The target was a dinitrogenase iron-molybdenum cofactor biosynthesis domain-containing protein from Archaea.

Target sequence: MTNKVGIPVNGSNVSGPGEGTEIHIFEVENTKYKLVESYENPAIKATSTRGIHMLKSVLSKNVNAIIVSEIGAPGVNFLKNKIKIYYANNMNENEAMEFYINSKLEEITVATHESPHHDGNTHKL

Starting nanobody, numbered sequentially along the chain: QVQLQESGGGLVQAGGSLRLSCAASGSSISNLNAGWYRQAPGKQREFVAISTVKATLAAGSVKGRFTISRDNAKNTVYLQMNSLEPEDTAVYYCNVRSGDQSYWGQGTQVTVSA

Predicted complex (target, then binder):
Amino acid sequence: MTNKVGIPVNGSNVSGPGEGTEIHIFEVENTKYKLVESYENPAIKATSTRGIHMLKSVLSKNVNAIIVSEIGAPGVNFLKNKIKIYYANNMNENEAMEFYINSKLEEITVATHESPHHDGNTHKL
Amino acid sequence: QVQLQESGGGLVQAGGSLRLSCAASGSSISNLNAGWYRQAPGKQREFVAISTVKATLAAGSVKGRFTISRDNAKNTVYLQMNSLEPEDTAVYYCNVRSGDQSYWGQGTQVTVSA
């Protein structure tokens, strides 16, 4: 069974779902990883719900997890019980994957964005 | 915004030790990721070690021999290199990352003789 990880990136830097220009899909085998797909982030062309478009696209790739530098409550709720979300601050994608395969990334269970309410009353993903 | 100055490189016999220092100025690095990369002649720059706020990680080729640490009061990052081998010969670069910005030092040469 192949383990896959999706990462929104800006250049090579890990970003939030709606902020990255590309989505990179990595395949993980034991302690090794490789980039297997790179495609334009559909959030770029969206006029609304930008991050949800990204999240739907990455789910269609059958990933087991995503790695993001930020994510809002709508995104966390959207992925609840579907895949795991990992946090990578100030990292490029290769650093994030090294931390991921070594089980050193923090799992996100609550949004990283500020909100008037913790229940995700936000227009941004 | 962040300026980095490496020091501590030099010539050492195989099996020896060196401690590299990376002094940062311009801004505090205490909440940033900081690390070390190296580049041997004719090769691509490769990851050596990184320190986040919460954790450290070293590349498999140096794990157990090299240890990254930091002293936030001195705004400085260290690389302790033990059991050096000729294959560790390279220019070592300090790196600090803040968001999309990556800051690099000028590098310090480490040469390990047989």
């Amino acid at each position: 069974m192949t383990n896959k990880v999706g990462i929104p990136v800006n250049g090579s830097n890990v970003s939030g779902p709606g902020e990255g220009t590309e989505i990179h899909i990595f395949e993980v085998e034991n302690t090794k990883y490789k980039l297997v797909e790179s495609y334009e982030n559909p959030a770029i062309k969206a006029t609304s719900t930008r991050g949800i478009h990204m999240l739907k696209s990455v789910l269609s790739k059958n990933v087991n997890a995503i790695i993001v530098s930020e994510i809002g409550a709508p995104g966390v709720n959207f992925l609840k019980n579907k895949i795991k979300i990992y946090y990578a601050n100030n990292m490029n994608e290769n650093e994030a994957m090294e931390f991921y395969i070594n089980s050193k990334l923090e799992e996100i269970t609550v949004a990283t964005h500020e909100s008037p309410h913790h229940d995700g009353n936000t227009h941004k993903l | 915004q962040v300026q980095l100055q490496e020091s501590g490189g030099g010539l050492v016999q195989a099996g020896g030790s060196l401690r590299l220092s990376c002094a940062a100025s311009g801004s505090s690095i205490s909440n940033l990721n900081a690390g070390w990369y190296r580049q041997a002649p004719g090769k691509q720059r490769e990851f050596v070690a990184i320190s986040t706020v919460k954790a450290t990680l070293a590349a498999g080729s140096v794990k157990g021999r090299f240890t990254i640490s930091r002293d936030n009061a001195k705004n400085t990052v260290y690389l302790q290199m033990n059991s050096l081998e000729p294959e560790d010969t390279a220019v070592y670069y300090c790196n600090v990352r803040s968001g999309d910005q990556s800051y690099w030092g000028q590098g310090t040469q480490v040469t390990v003789s047989a």

None of these binders was made or assayed, and all structures and binding effects are computed predictions.

The first step introduced I50F/R97K, and the predicted interaction persisted essentially unaltered. In CDR2, F50 kept isoleucine's packing against the target's helical E95 and F99 and also reached M91. In CDR3, K97 kept the salt bridge to target E95 but gave up arginine's contacts with target N13 and M91, while binder G99 and D100 each lost a backbone hydrogen bond. Gains and losses may have cancelled, and the starting design remained the running best.

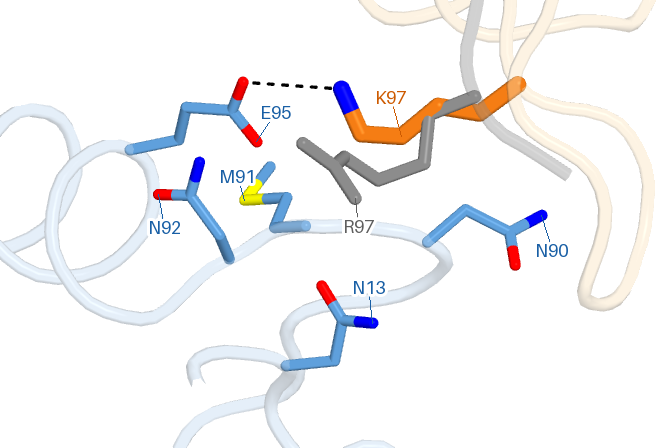
R97K beside target N13, N90, M91, N92 and E95, with the old side chain gray, the new one orange and target residues blue. The close-ups each come from a single predicted structure, whose polar contacts are dashed; the text counts only contacts that most of the models share.

L57F/S98D was expected to weaken the complex greatly. Binder L57, in CDR2, had nestled against target E98, F99, N102 and K104, whereas S98, in CDR3, only grazed target N90. The variant could not be placed reliably. A ring may have been too bulky at 57, or an added carboxylate unwelcome near an already acidic helix.

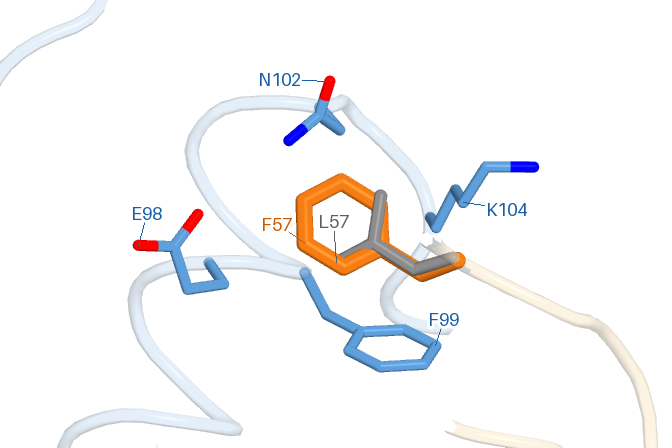
L57F laid onto the earlier pose, with target E98, F99, N102 and K104.

The N33L/R97I variant was predicted to associate far less readily than the running best. Binder N33, in CDR1, had hydrogen-bonded to the backbone of target N89 and N90, and R97 had paired with target E95. Hydrocarbon side chains can do neither, which may explain why no dependable pose emerged.

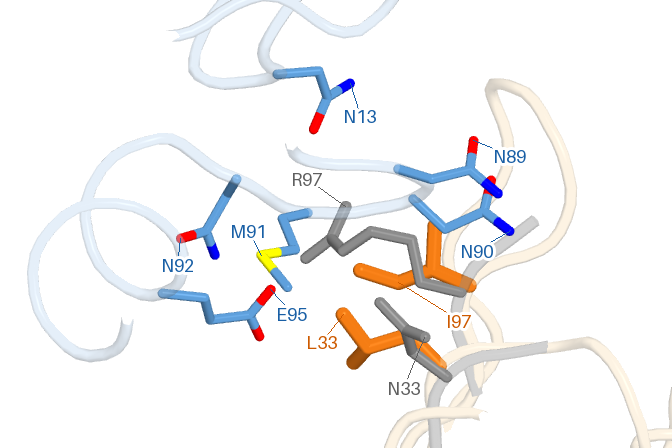
N33L/R97I laid onto the earlier pose, with target N13, N89, N90, M91, N92 and E95.

The R97K/S98T variant bound worse in the prediction, and its placement was uncertain. Lysine preserved the charge facing target E95, while threonine added a branch beside target N90. R97K had been tolerated alongside I50F, so either F50 had compensated for it or T98 was unfavorable.

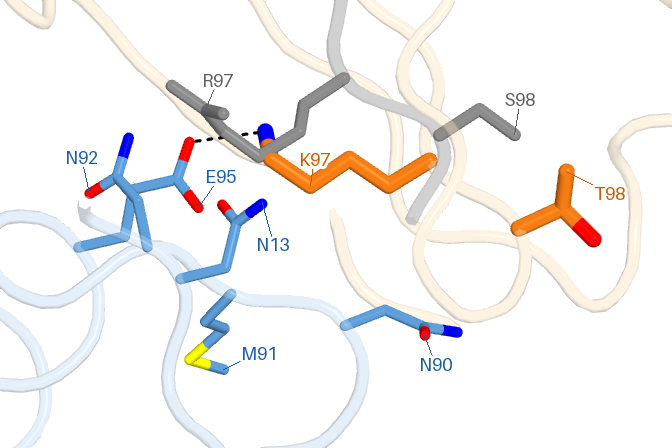
R97K/S98T with target N13, N90, M91, N92 and E95.

Once N31I/R97Y was introduced, the modelled interaction weakened. Binder N31, in CDR1, had only brushed target N90, so the likelier cost was exchanging R97 for a neutral ring unable to form a salt bridge with target E95. No reliable pose was available to confirm this.

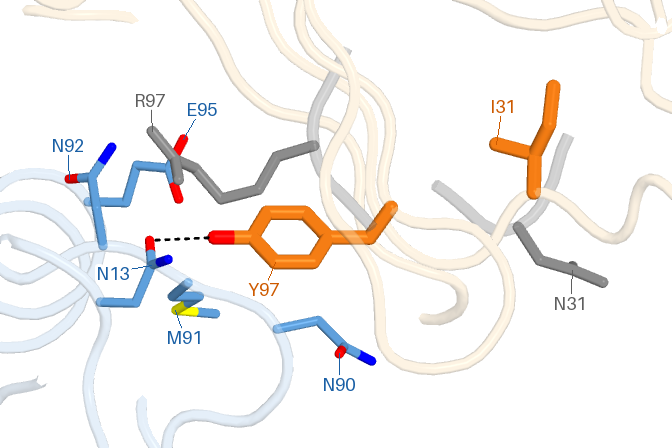
N31I/R97Y with target N13, N90, M91, N92 and E95.

T56Y/G99L was expected to loosen the complex, and it left the binding geometry unresolved. Binder T56, in CDR2, and G99, in CDR3, had made backbone hydrogen bonds to target K104 and N90, respectively. Large side chains could have crowded these close approaches, and replacing glycine also restricts the turns a loop can make.

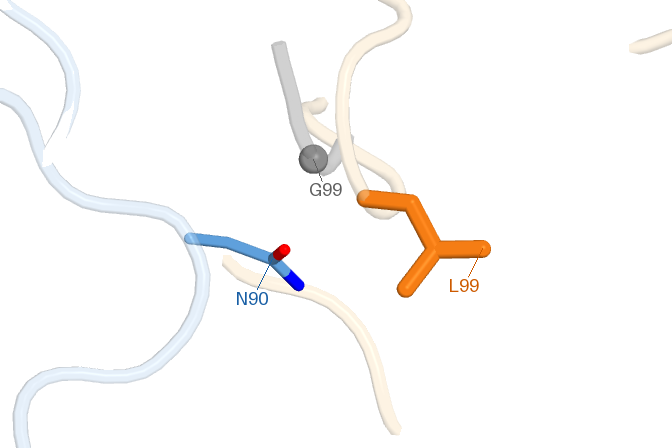
G99L beside target N90.

The L57P/D100G variant was computed to associate much less readily than the running best, with no settled pose. Proline constrained the CDR2 backbone where leucine had packed against the target helix. Glycine removed the CDR3 carboxylate that had hydrogen-bonded to target N10 and N13. Either change could have been responsible.

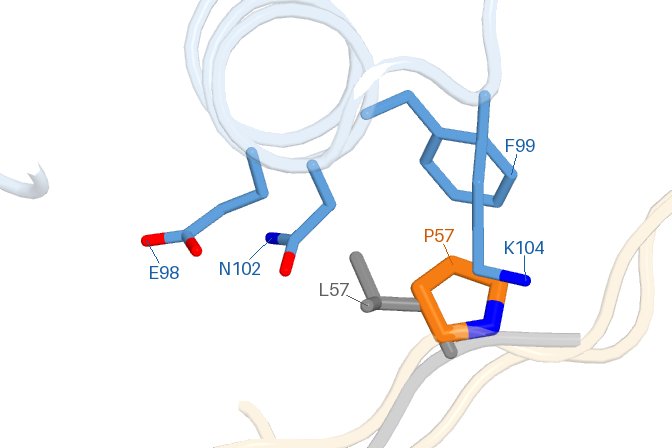
L57P laid onto the earlier pose, with target E98, F99, N102 and K104.

Predicted binding was also far worse for L57Q/R97H, which could not be positioned with confidence. Glutamine put a polar amide where leucine had covered target F99. Histidine, shorter than arginine and mostly uncharged at neutral pH, was probably a poor partner for target E95.

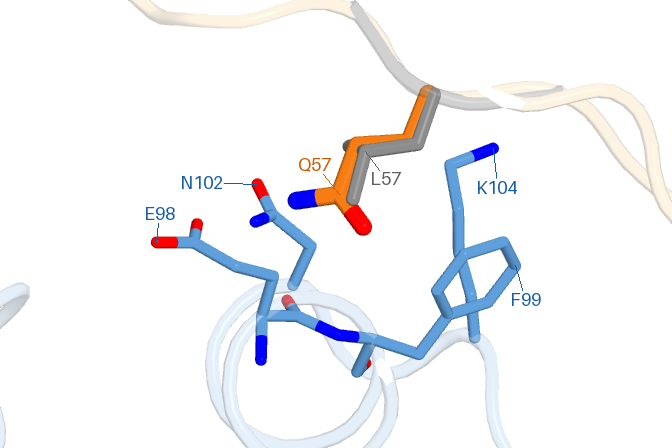
L57Q laid onto the earlier pose, with target E98, F99, N102 and K104.

With L57V/R97K, the predicted interaction strengthened, and this variant became the running best. V57 still packed against target E98, F99 and N102, though not K104 in this model. K97 retained its contact with target N90 and the bridge to E95. Binder D100 lost its backbone hydrogen bond to target N13, but framework residue K63 gained a hydrogen bond to target N102. The smaller valine may have let this side of the nanobody settle closer, since R97K had brought no gain in its earlier pairings.

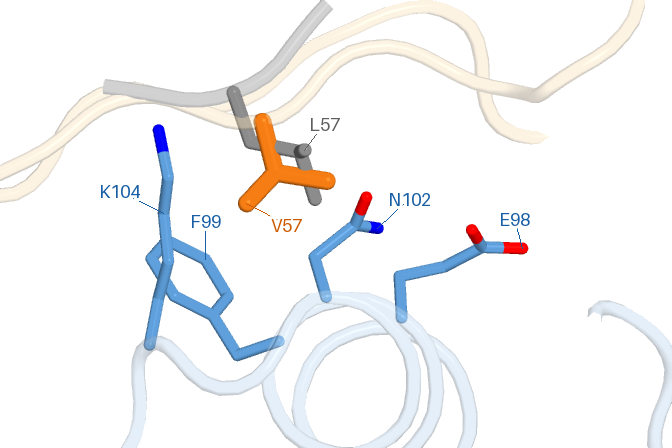
L57V with target E98, F99, N102 and K104.

K54P/K97N was expected to weaken the new complex severely. Binder K54, in CDR2, had formed a salt bridge with target E106, and K97 another with target E95. Removing both positive charges at once plausibly explained the lack of a credible pose.

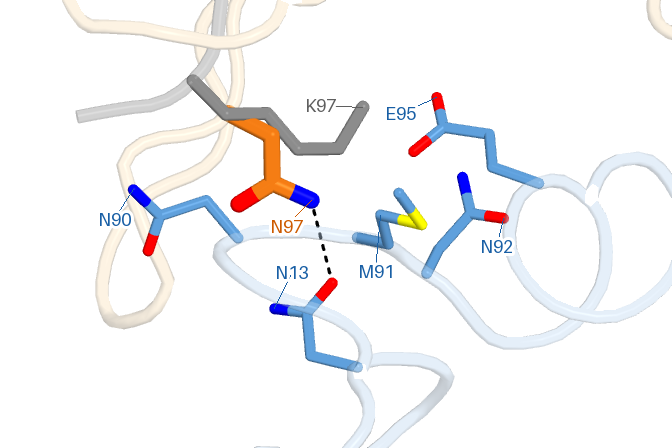
K97N with target N13, N90, M91, N92 and E95.

The A58S/K97S variant was predicted to associate far less readily than the running best and had no trustworthy placement. Binder A58, in CDR2, had only skimmed target E98. The more probable cause lay at 97, where serine had neither the reach nor the charge to pair with target E95.

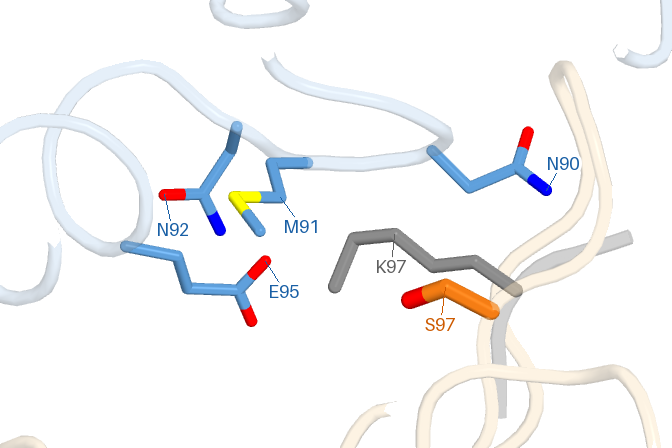
K97S with target N90, M91, N92 and E95.

The I50F/A58S variant bound better in the prediction and became the running best. F50 added target M91 to its packing against E95 and F99, and binder K97 now touched that methionine too. S58 made no lasting target contact, and binder T56 lost its backbone hydrogen bond to target K104. Fuller coverage of the nonpolar M91 and F99 offered a plausible explanation, although I50F had given no net gain in the first step and serine could have acted indirectly.

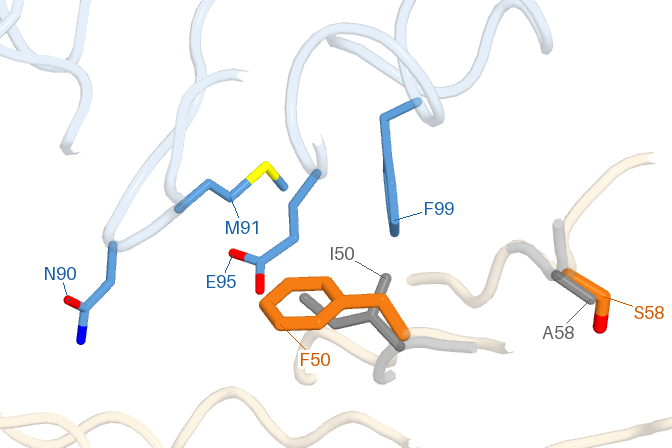
I50F/A58S with target N90, M91, E95 and F99.

Once A55G/V57P was introduced, the computed interaction weakened sharply, and no pose was convincing. In CDR2, A55 had lightly touched target F99 and K104, while V57 had packed against E98, F99, N102 and, in the running best, K104. Both variants with proline at 57 thus fared badly, suggesting a backbone that did not accommodate it, though each carried a second edit.

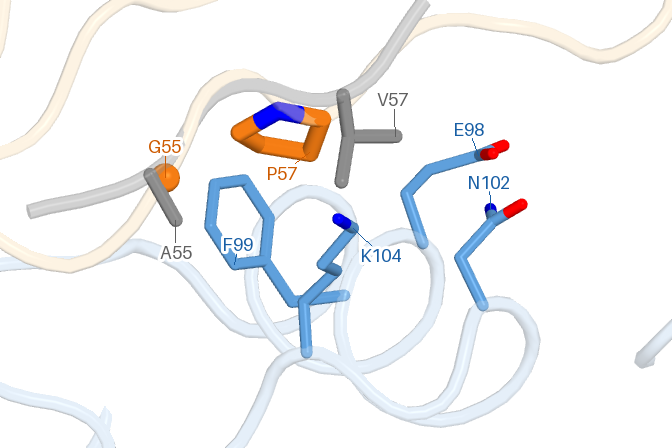
A55G/V57P laid onto the earlier pose, with target E98, F99, N102 and K104.

L32K/F50L was expected to strengthen the complex, and both edits were carried forward. Position 32, in CDR1, had no steady contact with the target before or after. L50 reached the same target residues as phenylalanine: M91, E95 and F99. Binder K97 lost its contact with target M91, but framework Y37 gained a hydrogen bond to target N92, and binder G99 regained its backbone bond to target N90. Leucine may have covered the patch while letting these polar groups approach, although a contribution from K32 could not be excluded.

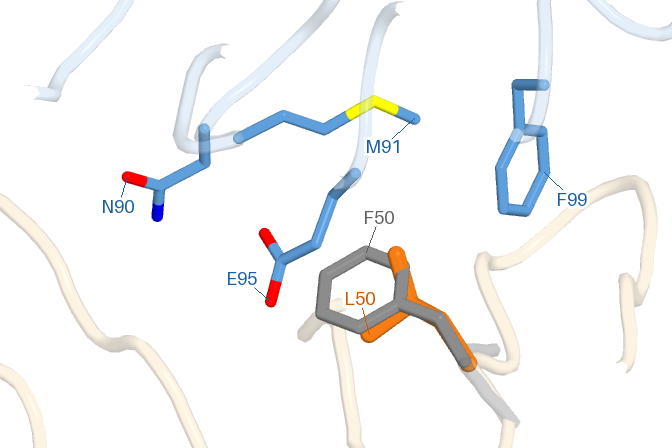
F50L with target N90, M91, E95 and F99.

The L50I/K97R variant was predicted to associate much less readily than the running best. I50 lost the contact with target M91, and binder A55 no longer packed against target K104. Yet R97 kept the bridge to target E95, added hydrogen bonds to N13 and the N90 backbone, and packed against M91 and N92, while binder N33 gained packing against target N90. Isoleucine's branching near the backbone may have fitted less well, but the contacts did not explain so large a decline.

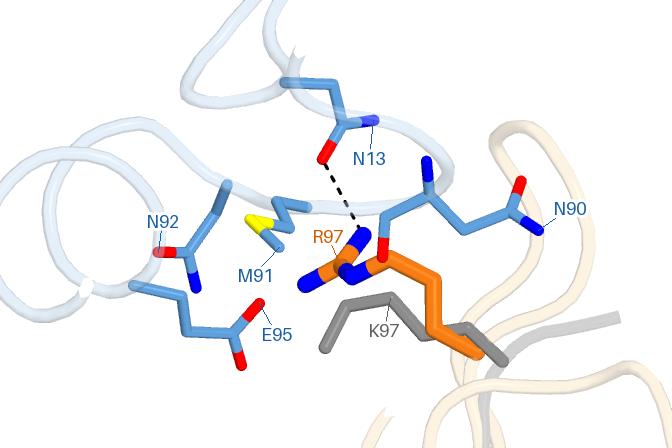
K97R with target N13, N90, M91, N92 and E95.

Modelled binding was far worse for L50K/V57I, whose pose was indeterminate. Lysine placed a charge against target M91 and F99, and nearby E95 may not have repaid the cost of burying it. Isoleucine also enlarged the side chain facing target E98 and N102.

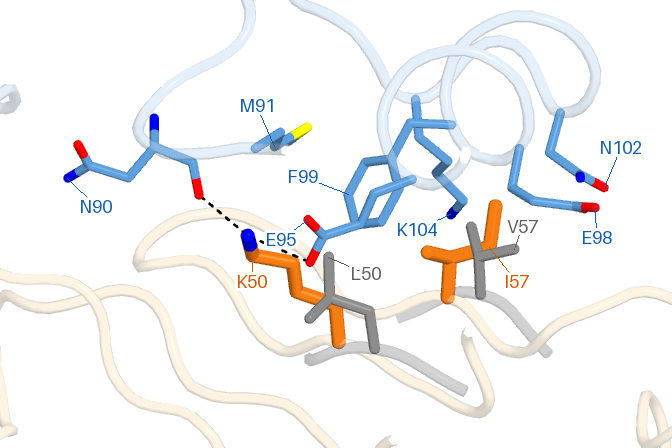
L50K/V57I with target N90, M91, E95, E98, F99, N102 and K104.

With L50K/S98I, the predicted interaction again weakened greatly, with no reliable placement. Binder S98 had made only marginal contact with target N90. The shared edit in these two variants pointed to a charge on the M91 and F99 patch as the likely liability, though it was never tried alone.

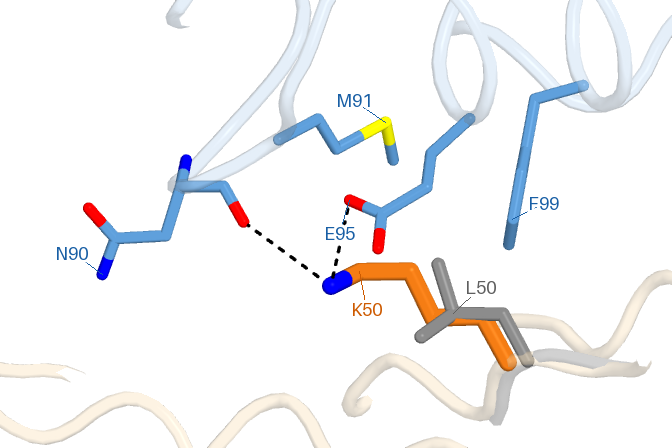
L50K with target N90, M91, E95 and F99.

The best design overall came from the L32K/F50L step and differed from the start by L32K/I50L/L57V/A58S/R97K. It was predicted to bind far better than the starting nanobody, with a confidently modelled interface.

Final sequence: QVQLQESGGGLVQAGGSLRLSCAASGSSISNKNAGWYRQAPGKQREFVALSTVKATVSAGSVKGRFTISRDNAKNTVYLQMNSLEPEDTAVYYCNVKSGDQSYWGQGTQVTVSA

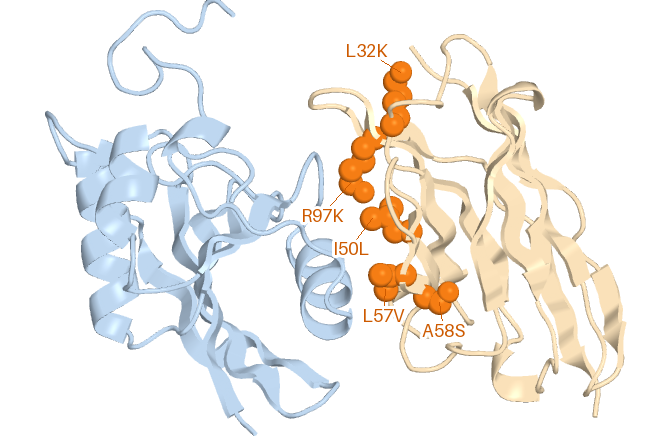
The whole final complex, with the target pale blue, the binder pale orange and side chains that differ from the start as orange spheres.

Taken together, and with the caveat that every step paired two edits, the predictions favored compact nonpolar side chains against the target helix. At binder position 50, leucine or phenylalanine covered target M91, E95 and F99, with leucine in the best design. At 57, valine fitted against target E98, F99, N102 and K104. Binder F47, T52 and A55 completed this packing.

Around it, the predictions favored positive charges at binder 97, opposite target E95, and at 54, opposite target E106. Lysine occupied both in the best design, and arginine's additional contacts at 97 did not guarantee a better result. Hydrogen bonds from binder N33 and the G99 backbone held the target's N89–N90 loop, while framework Y37 engaged target N92 and E95, and K63 engaged target N102.

The predictions disfavored variants with a neutral residue at 97, lysine at 50, or proline, glutamine or a ring at 57. Variants that replaced N33, K54, S98 or G99 also fared worse, so the models supported leaving those binder residues in place.